Designing a minibinder against bacterial adenylate kinase

The surface that the binder covered was a stretch of helices and loops on bacterial adenylate kinase, where hydrophobic side chains lay among charged ones. The binder, 70 residues long, met it with two helices and the loop between them.

The target sequence: MRLNIILLGPPGCGKGTQAKMLTEKYHIPQISTGDILREAVKNKTPLGLEAKTYMDSGKLVPDDVVIGIIQDRLKQPDCEKGFILDGFPRTVVQAEALDDTLKTMGKKIEHAISISVDEEELLRRLTGRRTCRSCGAMFHILFNPPKKEGICDKCSGELYQRDDDKEETIRNRLNVYNQQTAPLIDYYQKKELLRTIEGVGKIEDIFRKIEEVIKGK

The starting binder: NAIEELEEIYEEISDALEDIFLDAVFDVYDNAPEMSSEETRRRLESLAEDYNAAMAIVTAIYKRLLAELQ

Predicted starting complex, target first:
Amino acid sequence: MRLNIILLGPPGCGKGTQAKMLTEKYHIPQISTGDILREAVKNKTPLGLEAKTYMDSGKLVPDDVVIGIIQDRLKQPDCEKGFILDGFPRTVVQAEALDDTLKTMGKKIEHAISISVDEEELLRRLTGRRTCRSCGAMFHILFNPPKKEGICDKCSGELYQRDDDKEETIRNRLNVYNQQTAPLIDYYQKKELLRTIEGVGKIEDIFRKIEEVIKGK
Amino acid sequence: NAIEELEEIYEEISDALEDIFLDAVFDVYDNAPEMSSEETRRRLESLAEDYNAAMAIVTAIYKRLLAELQ
Repeated sequence: MRLNIILLGPPGCGKGTQAKMLTEKYHIPQISTGDILREAVKNKTPLGLEAKTYMDSGKLVPDDVVIGIIQDRLKQPDCEKGFILDGFPRTVVQAEALDDTLKTMGKKIEHAISISVDEEELLRRLTGRRTCRSCGAMFHILFNPPKKEGICDKCSGELYQRDDDKEETIRNRLNVYNQQTAPLIDYYQKKELLRTIEGVGKIEDIFRKIEEVIKGK
Repeated sequence: NAIEELEEIYEEISDALEDIFLDAVFDVYDNAPEMSSEETRRRLESLAEDYNAAMAIVTAIYKRLLAELQ
């Protein structure tokens, strides 16, 4: 069967790691909105050039242009076994439009995998991050600590906490994510496509749970 | 000749600025699930404003130098 997957999860849930493991094991591409826009613009496709006019004006690329670029991407041979959409759709309107487009291609979403992580666990993961001012190397005070507190292992530069990693900022971003995602979760649940995975524990255990839902039914 | 060299430099700088701008735009799209629609629009507007301002400066310098060579 095809592995046509929507991947959902808040920041810090491990979504990227799980997507990489899926792409490596099942030989299906991960398709992010930014990457498909970059490819279309670089290759100067008609839809890529249209998207660029919006970008140059500081405007959002319209949904129909994004979906058209996705459609062109999904026609490529590496999508025959399936694909992973990450970052799109983000709304029910986008999900409905995507489903309509996939239907014209004889395709459908098979699984909407939602990685669920407790908010306090996400805060611990995200607030512990430290970044080197000089070289951009990343550390975590608990999971990947520097050898000397506050000092980059690579270049001896100063480590700091980005404003994006501060608790208030992270709580606001999680709240925005949850508000935007709730209707989308309901949409896929009503279609019996939603697969909720608890994103706590070892990376390999989370991956095994994902594989169970993909293979199960 | 000097005019051809100036044009080549202008093209190189323009291409580099566009690459930096577009990479930042694509990063905004990858982070959009975590941002409100208002924040997303604000970041895209700010990037375009910065890019246009930088290109205006580069273009003005190019035109001045070109006029000096003619």

Every structure and every change in binding described here came from computation, and none was measured. At each step, a script edited the best design so far, which we will call the incumbent.

1. We began with A54->K, in the binder's second helix, where the alanine had no lasting contact with the target. Predicted affinity improved greatly over the starting design, and this became the incumbent. The lysine made no lasting contact either. Elsewhere, binder E18 settled against target K52, binder P33 met target Y177, and binder N52 hydrogen-bonded to the backbone of target D56. The benefit may have been indirect, since nothing at the edited position explained it.

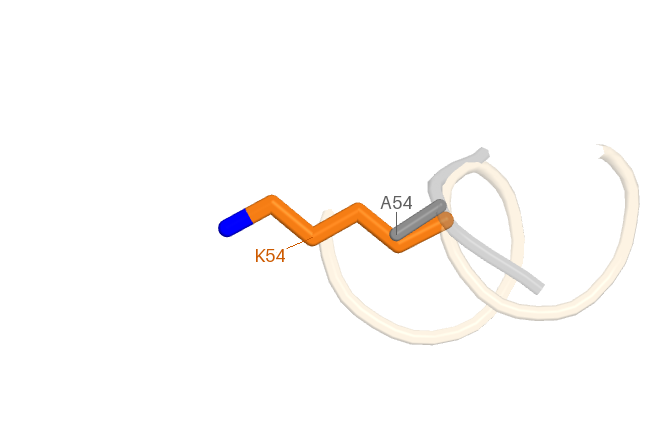
The A54->K site, with no target residue near enough to draw; close-ups show the old side chain in gray, the new in orange and target residues in blue. Here and below, any dashes link polar atoms that lie close in one sampled model; only those that persist from model to model count as bonds in the text.

2. Next came F26->W + Y29->F + E34->F + L44->H. In the first helix, F26 lay against target G34, L37, R38, V41 and M55, while Y29 rested on target T33, L37, L60 and V61 and hydrogen-bonded to the V61 backbone. Loop residue E34 touched target P11, and second-helix L44 touched target L60. Introducing these edits was predicted to lower binding sharply, so the incumbent stayed. No reliable bound arrangement emerged. A disturbed aromatic fit was plausible, but no single edit could be blamed.

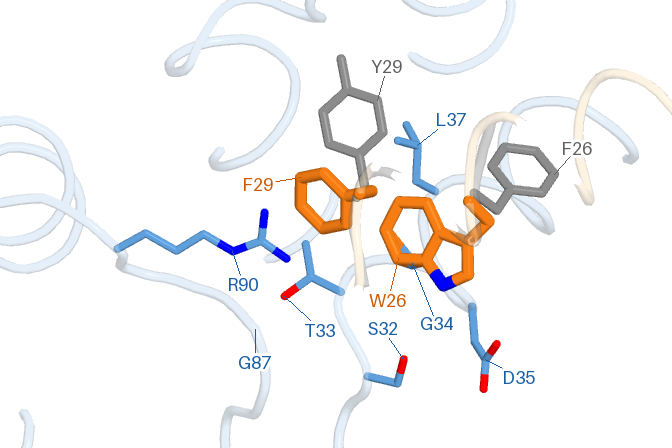
Y29->F + F26->W, with target S32, T33, G34, L37 and R90.

3. L17->I + Y29->E changed a first-helix leucine with no stable target contact and the tyrosine lying on target T33, L37, L60 and V61. The computed outcome, against the incumbent, was a large loss, and both edits were dropped. E29 made only a backbone hydrogen bond to target R90. Binder E18 and D19 gained salt bridges to target K42, but binder F21, V25 and D30 lost contacts. A carboxylate probably could not replace a ring on that largely hydrophobic patch.

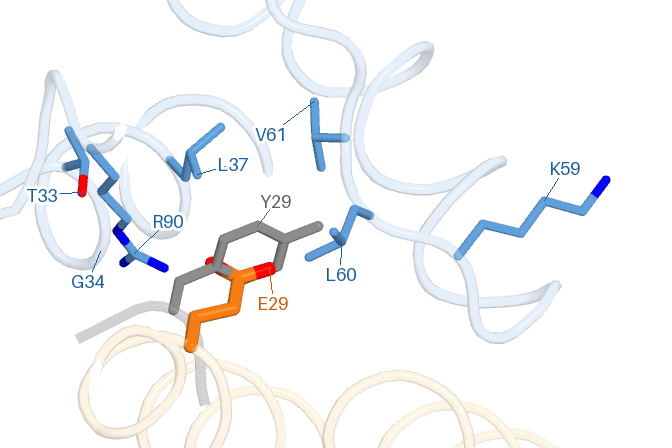
Y29->E, with target T33, L37, L60, V61 and R90.

4. D23->I + F26->W + Y29->H + E34->I altered a first-helix aspartate paired with target R38, both aromatics beside target L37, and the glutamate on target P11. Relative to the incumbent, this made a far poorer predicted binder, and it was set aside. Its position on the target was uncertain. Removing a salt bridge while reshaping both rings may have cost too much complementarity.

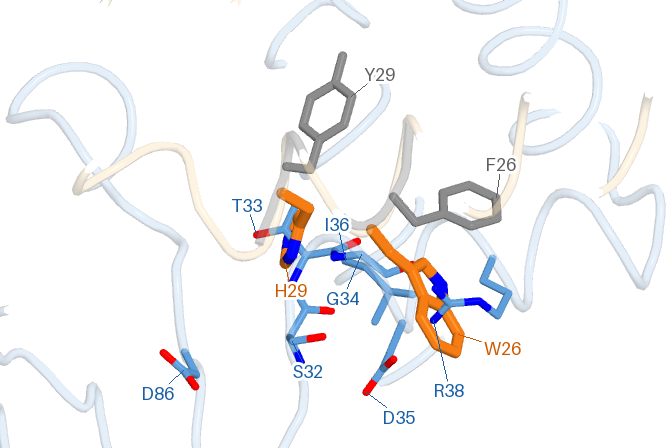
F26->W + Y29->H, overlaid on the earlier design's pose, near target T33, G34, D35 and R38.

5. In D30->N + N52->M, first-helix D30 had hydrogen-bonded to target S32 and the G34 backbone, close to the like charge of target D35. Second-helix N52 had bonded to the backbone of target D56. With these edits, binding was expected to be poorer, and the incumbent held. N30 kept its bonds and added one to target D35, but M52 only grazed target D56, and binder P33 lost its packing with target R90 and Y177. Those losses may have outweighed any relief of charge repulsion.

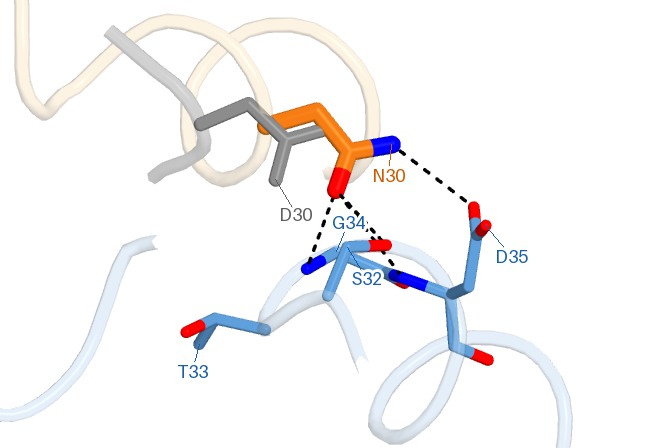
D30->N, with target S32, T33, G34 and D35.

6. E18->L + F26->K + Y29->V + E45->A replaced the first-helix glutamate salt-bridged to target K52, both aromatics over target L37, and a second-helix glutamate that brushed target G58. Predicted affinity fell far below the incumbent's, and the edits were discarded. There was no dependable complex to inspect, though lysine and valine seemed unlikely to cover the surface that the rings had covered.

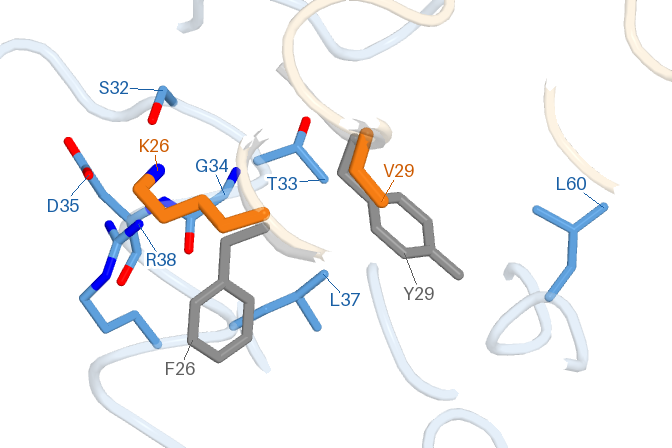
Y29->V + F26->K, superimposed on the earlier design's pose, with target T33, L37, R38 and L60.

7. S36->R + N52->R involved a loop serine that skimmed target V176 and Q180 and the asparagine bonded to target D56. Introducing the arginines lowered modelled binding, so neither was kept. R36 formed a salt bridge with target D63, and R52 preserved the bond to the D56 backbone. However, binder A32 and P33 stopped packing against target R90, and P33 also left target Y177. New backbone hydrogen bonds to target R90 apparently did not compensate for the looser loop.

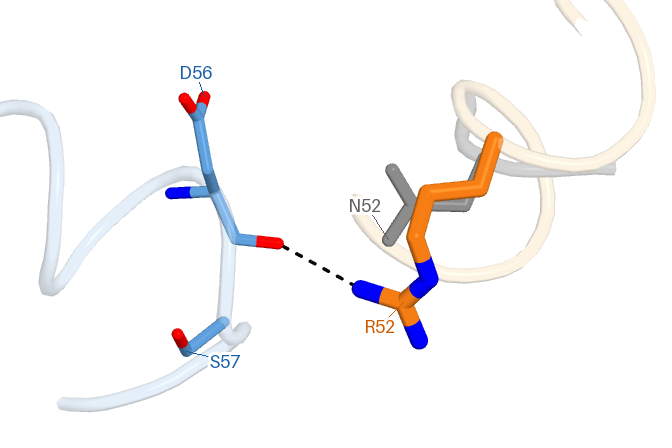
N52->R, beside target D56 and S57.

8. F26->D + Y29->W + M35->N + A48->H changed the aromatics on target L37, a loop methionine with a backbone hydrogen bond to target Q180, and a second-helix alanine at the fringe of target M55 through G58. The predicted outcome was a heavy loss, leaving the incumbent in place. The variant could not be placed with confidence. Charge at position 26 and bulk at 29 were possible causes, neither tested alone.

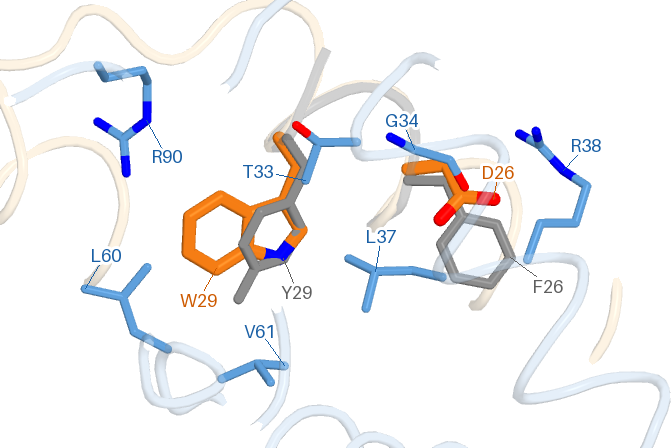
Y29->W + F26->D, laid onto the earlier design's pose, with target L37, R38, L60 and V61.

9. L17->I + P33->L combined the leucine lacking steady contact with the loop proline, which rested on target R90 and Y177 and made a backbone hydrogen bond to target Q180. The pair made a better predicted binder, which became the incumbent. I17 still had no steady partner. L33 kept the proline's contacts and reached target T181, while binder A32 gained a backbone bond to target Q180. Fuller hydrophobic packing by the loop was the likely reason, although the edits were not separated.

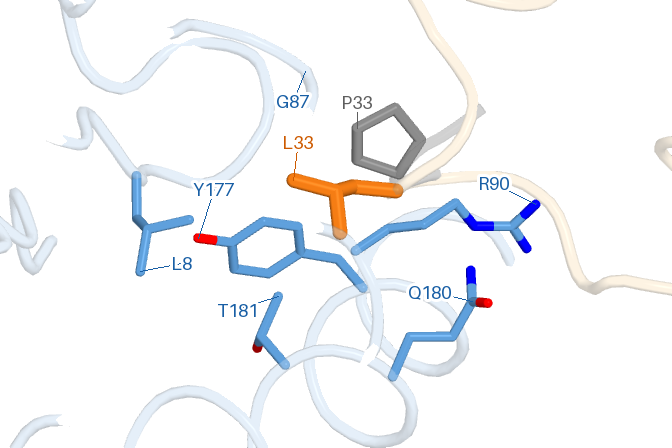
P33->L, with target R90, Y177, Q180 and T181.

10. R41->N changed a second-helix arginine that lightly touched target G58 and L60. Binding was expected to be comparable, and the incumbent remained. The asparagine brushed the same residues, and binder F21 lost its packing on target D56. The long, charged side chain had evidently contributed little.

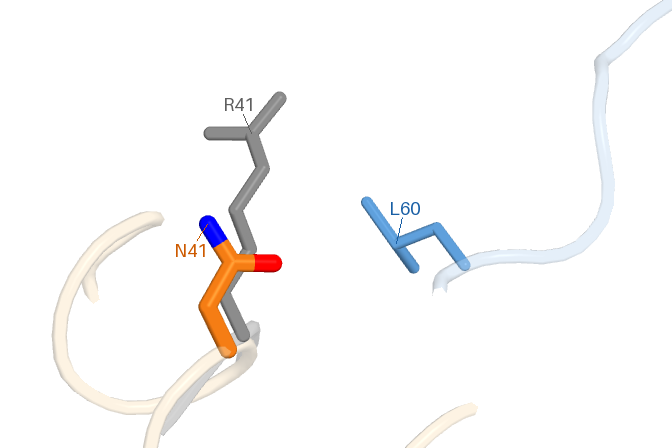
R41->N, next to target L60.

11. Then came F26->L + D30->H + E34->L + T40->E. F26 covered target G34, L37, R38 and M55, and D30 bonded to target S32 and G34. E34 lay on target P11 and formed a salt bridge with R173, while second-helix T40 grazed target L60. Computed affinity diminished, and the incumbent stood. L26 no longer reached target M55, and H30 had no stable contact. L34 lost the salt bridge but added packing on target Y177, and E40 met target L60 and paired with R90. The losses along the first helix may have outweighed these additions.

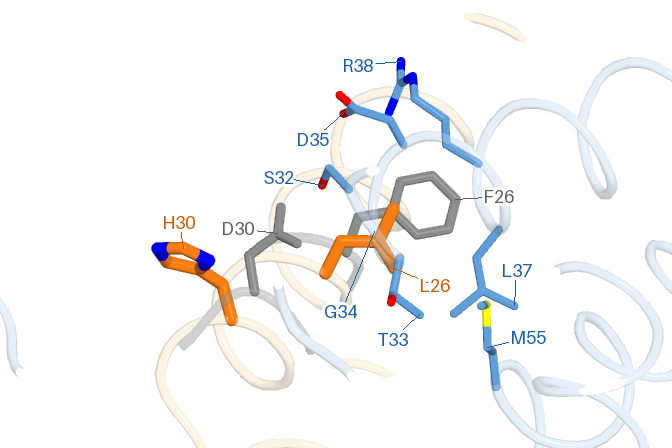
F26->L + D30->H, with target S32, G34, L37, R38 and M55.

12. I20->V shortened a first-helix residue that had no persistent target contact. Introducing it was predicted to leave binding about the same, and it was not adopted. Valine likewise found no partner, so this conservative edit probably left the interface undisturbed.

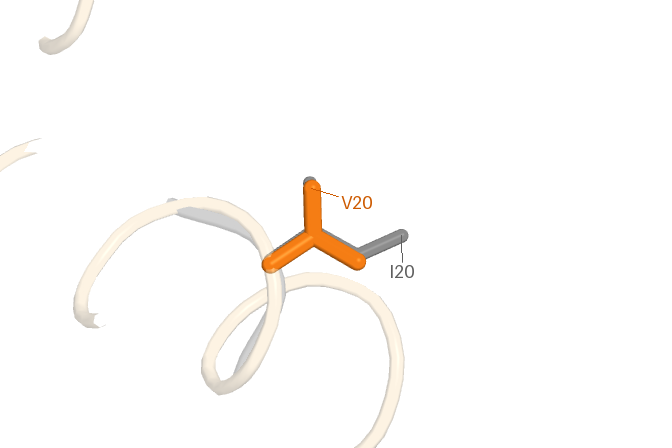
I20->V, with no target residue close enough to show.

13. T40->V + R41->N + L47->Y + A60->G all fell in the second helix. T40 just reached target L60, R41 skimmed target G58 and L60, and the others made no steady contact. The modelled outcome was a gain, and all were carried into the new incumbent. V40 now sat against target L60, N41 only brushed it, and Y47 and G60 found no regular partners. Exchanging threonine's hydroxyl for a methyl plausibly suited that leucine, but the credit belonged to the set.

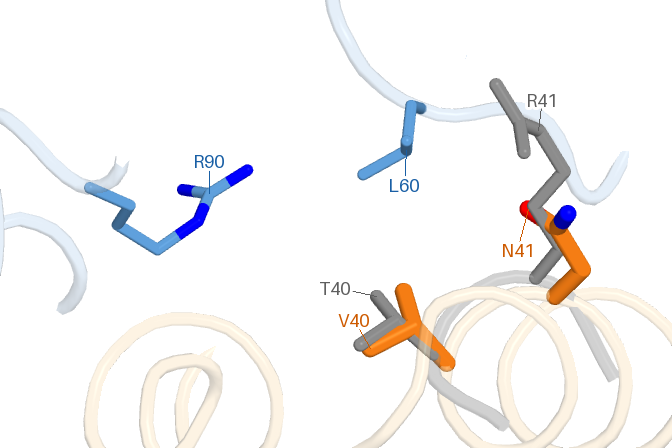
T40->V + R41->N, with target L60 and R90.

14. F26->A + D30->T + L44->D + A48->K replaced the ring spanning target L37 and M55, the aspartate bonded to target S32 and G34, the leucine on target L60, and the alanine bordering target M55 through G58. Relative to the incumbent, this was a much poorer predicted binder, and it was rejected. No trustworthy placement was found. Stripping hydrophobic packing from both helices was a reasonable explanation.

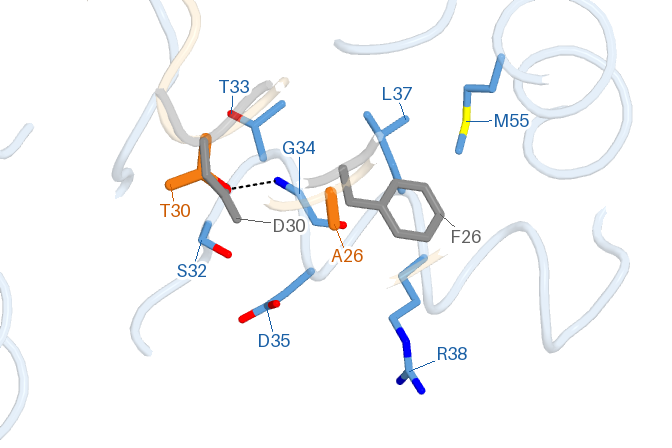
F26->A + D30->T, with target S32, G34, L37, R38 and M55.

15. V40->Y + Y51->R changed the valine against target L60 and a second-helix tyrosine in glancing contact with target K52 and D56. With these edits, binding was expected to be poorer, so the incumbent was retained. Y40 still lay on target L60. R51 formed a salt bridge with target D56 but approached the positive K52, while binder E18 lost its packing on that lysine and neared the negative D56. These repulsions may have been responsible, though the larger ring could also have contributed.

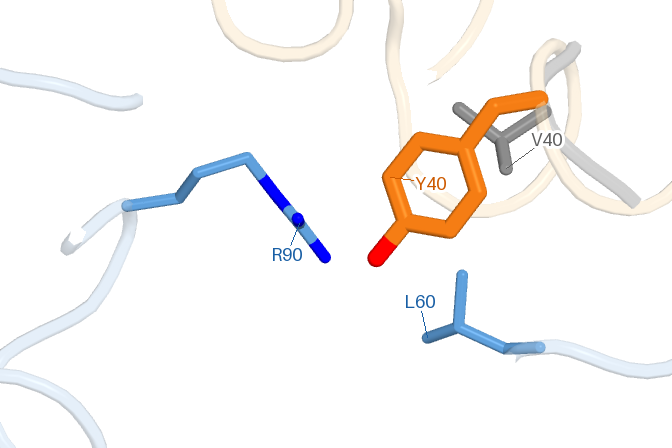
V40->Y, with target L60 and R90.

The best design overall came from step 13, carrying L17->I + P33->L + T40->V + R41->N + L47->Y + A54->K + A60->G. It was predicted to bind far better than the start, with a confidently modelled interface.

Its sequence: NAIEELEEIYEEISDAIEDIFLDAVFDVYDNALEMSSEEVNRRLESYAEDYNAKMAIVTGIYKRLLAELQ

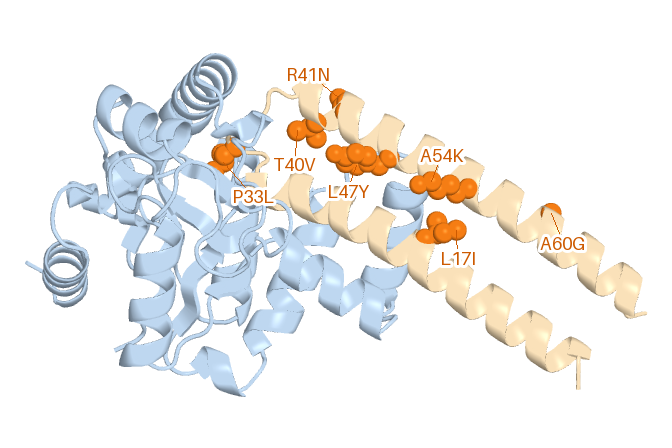
The whole final complex, with the target pale blue, the binder pale orange and side chains that differ from the start as orange spheres.

So what did this target want? The predictions favored binder F26 over target L37 and M55, and binder Y29 against target L60 and V61, where tyrosine offered both a ring and a hydrogen bond. Every variant that altered either fared worse, although always alongside other edits. Around them, the favored design kept hydrophobic F21 and V25 on target M55, acidic E18 and D23 opposite target K52 and R38, and hydrogen-bonding side chains at binder positions 30 and 52.

The predictions also favored designs with leucine at loop position 33, facing target Y177 and T181, glutamate at 34 beside target R173, and aliphatic residues at 40 and 44 against target L60. Lysine at binder position 54 brought a large predicted gain without steady contact, while positions 20 and 41 tolerated the substitutions tried. The things to avoid, by these predictions, were replacing the aromatic pair, loosening the loop's packing, and adding a salt bridge at the price of bringing like charges together.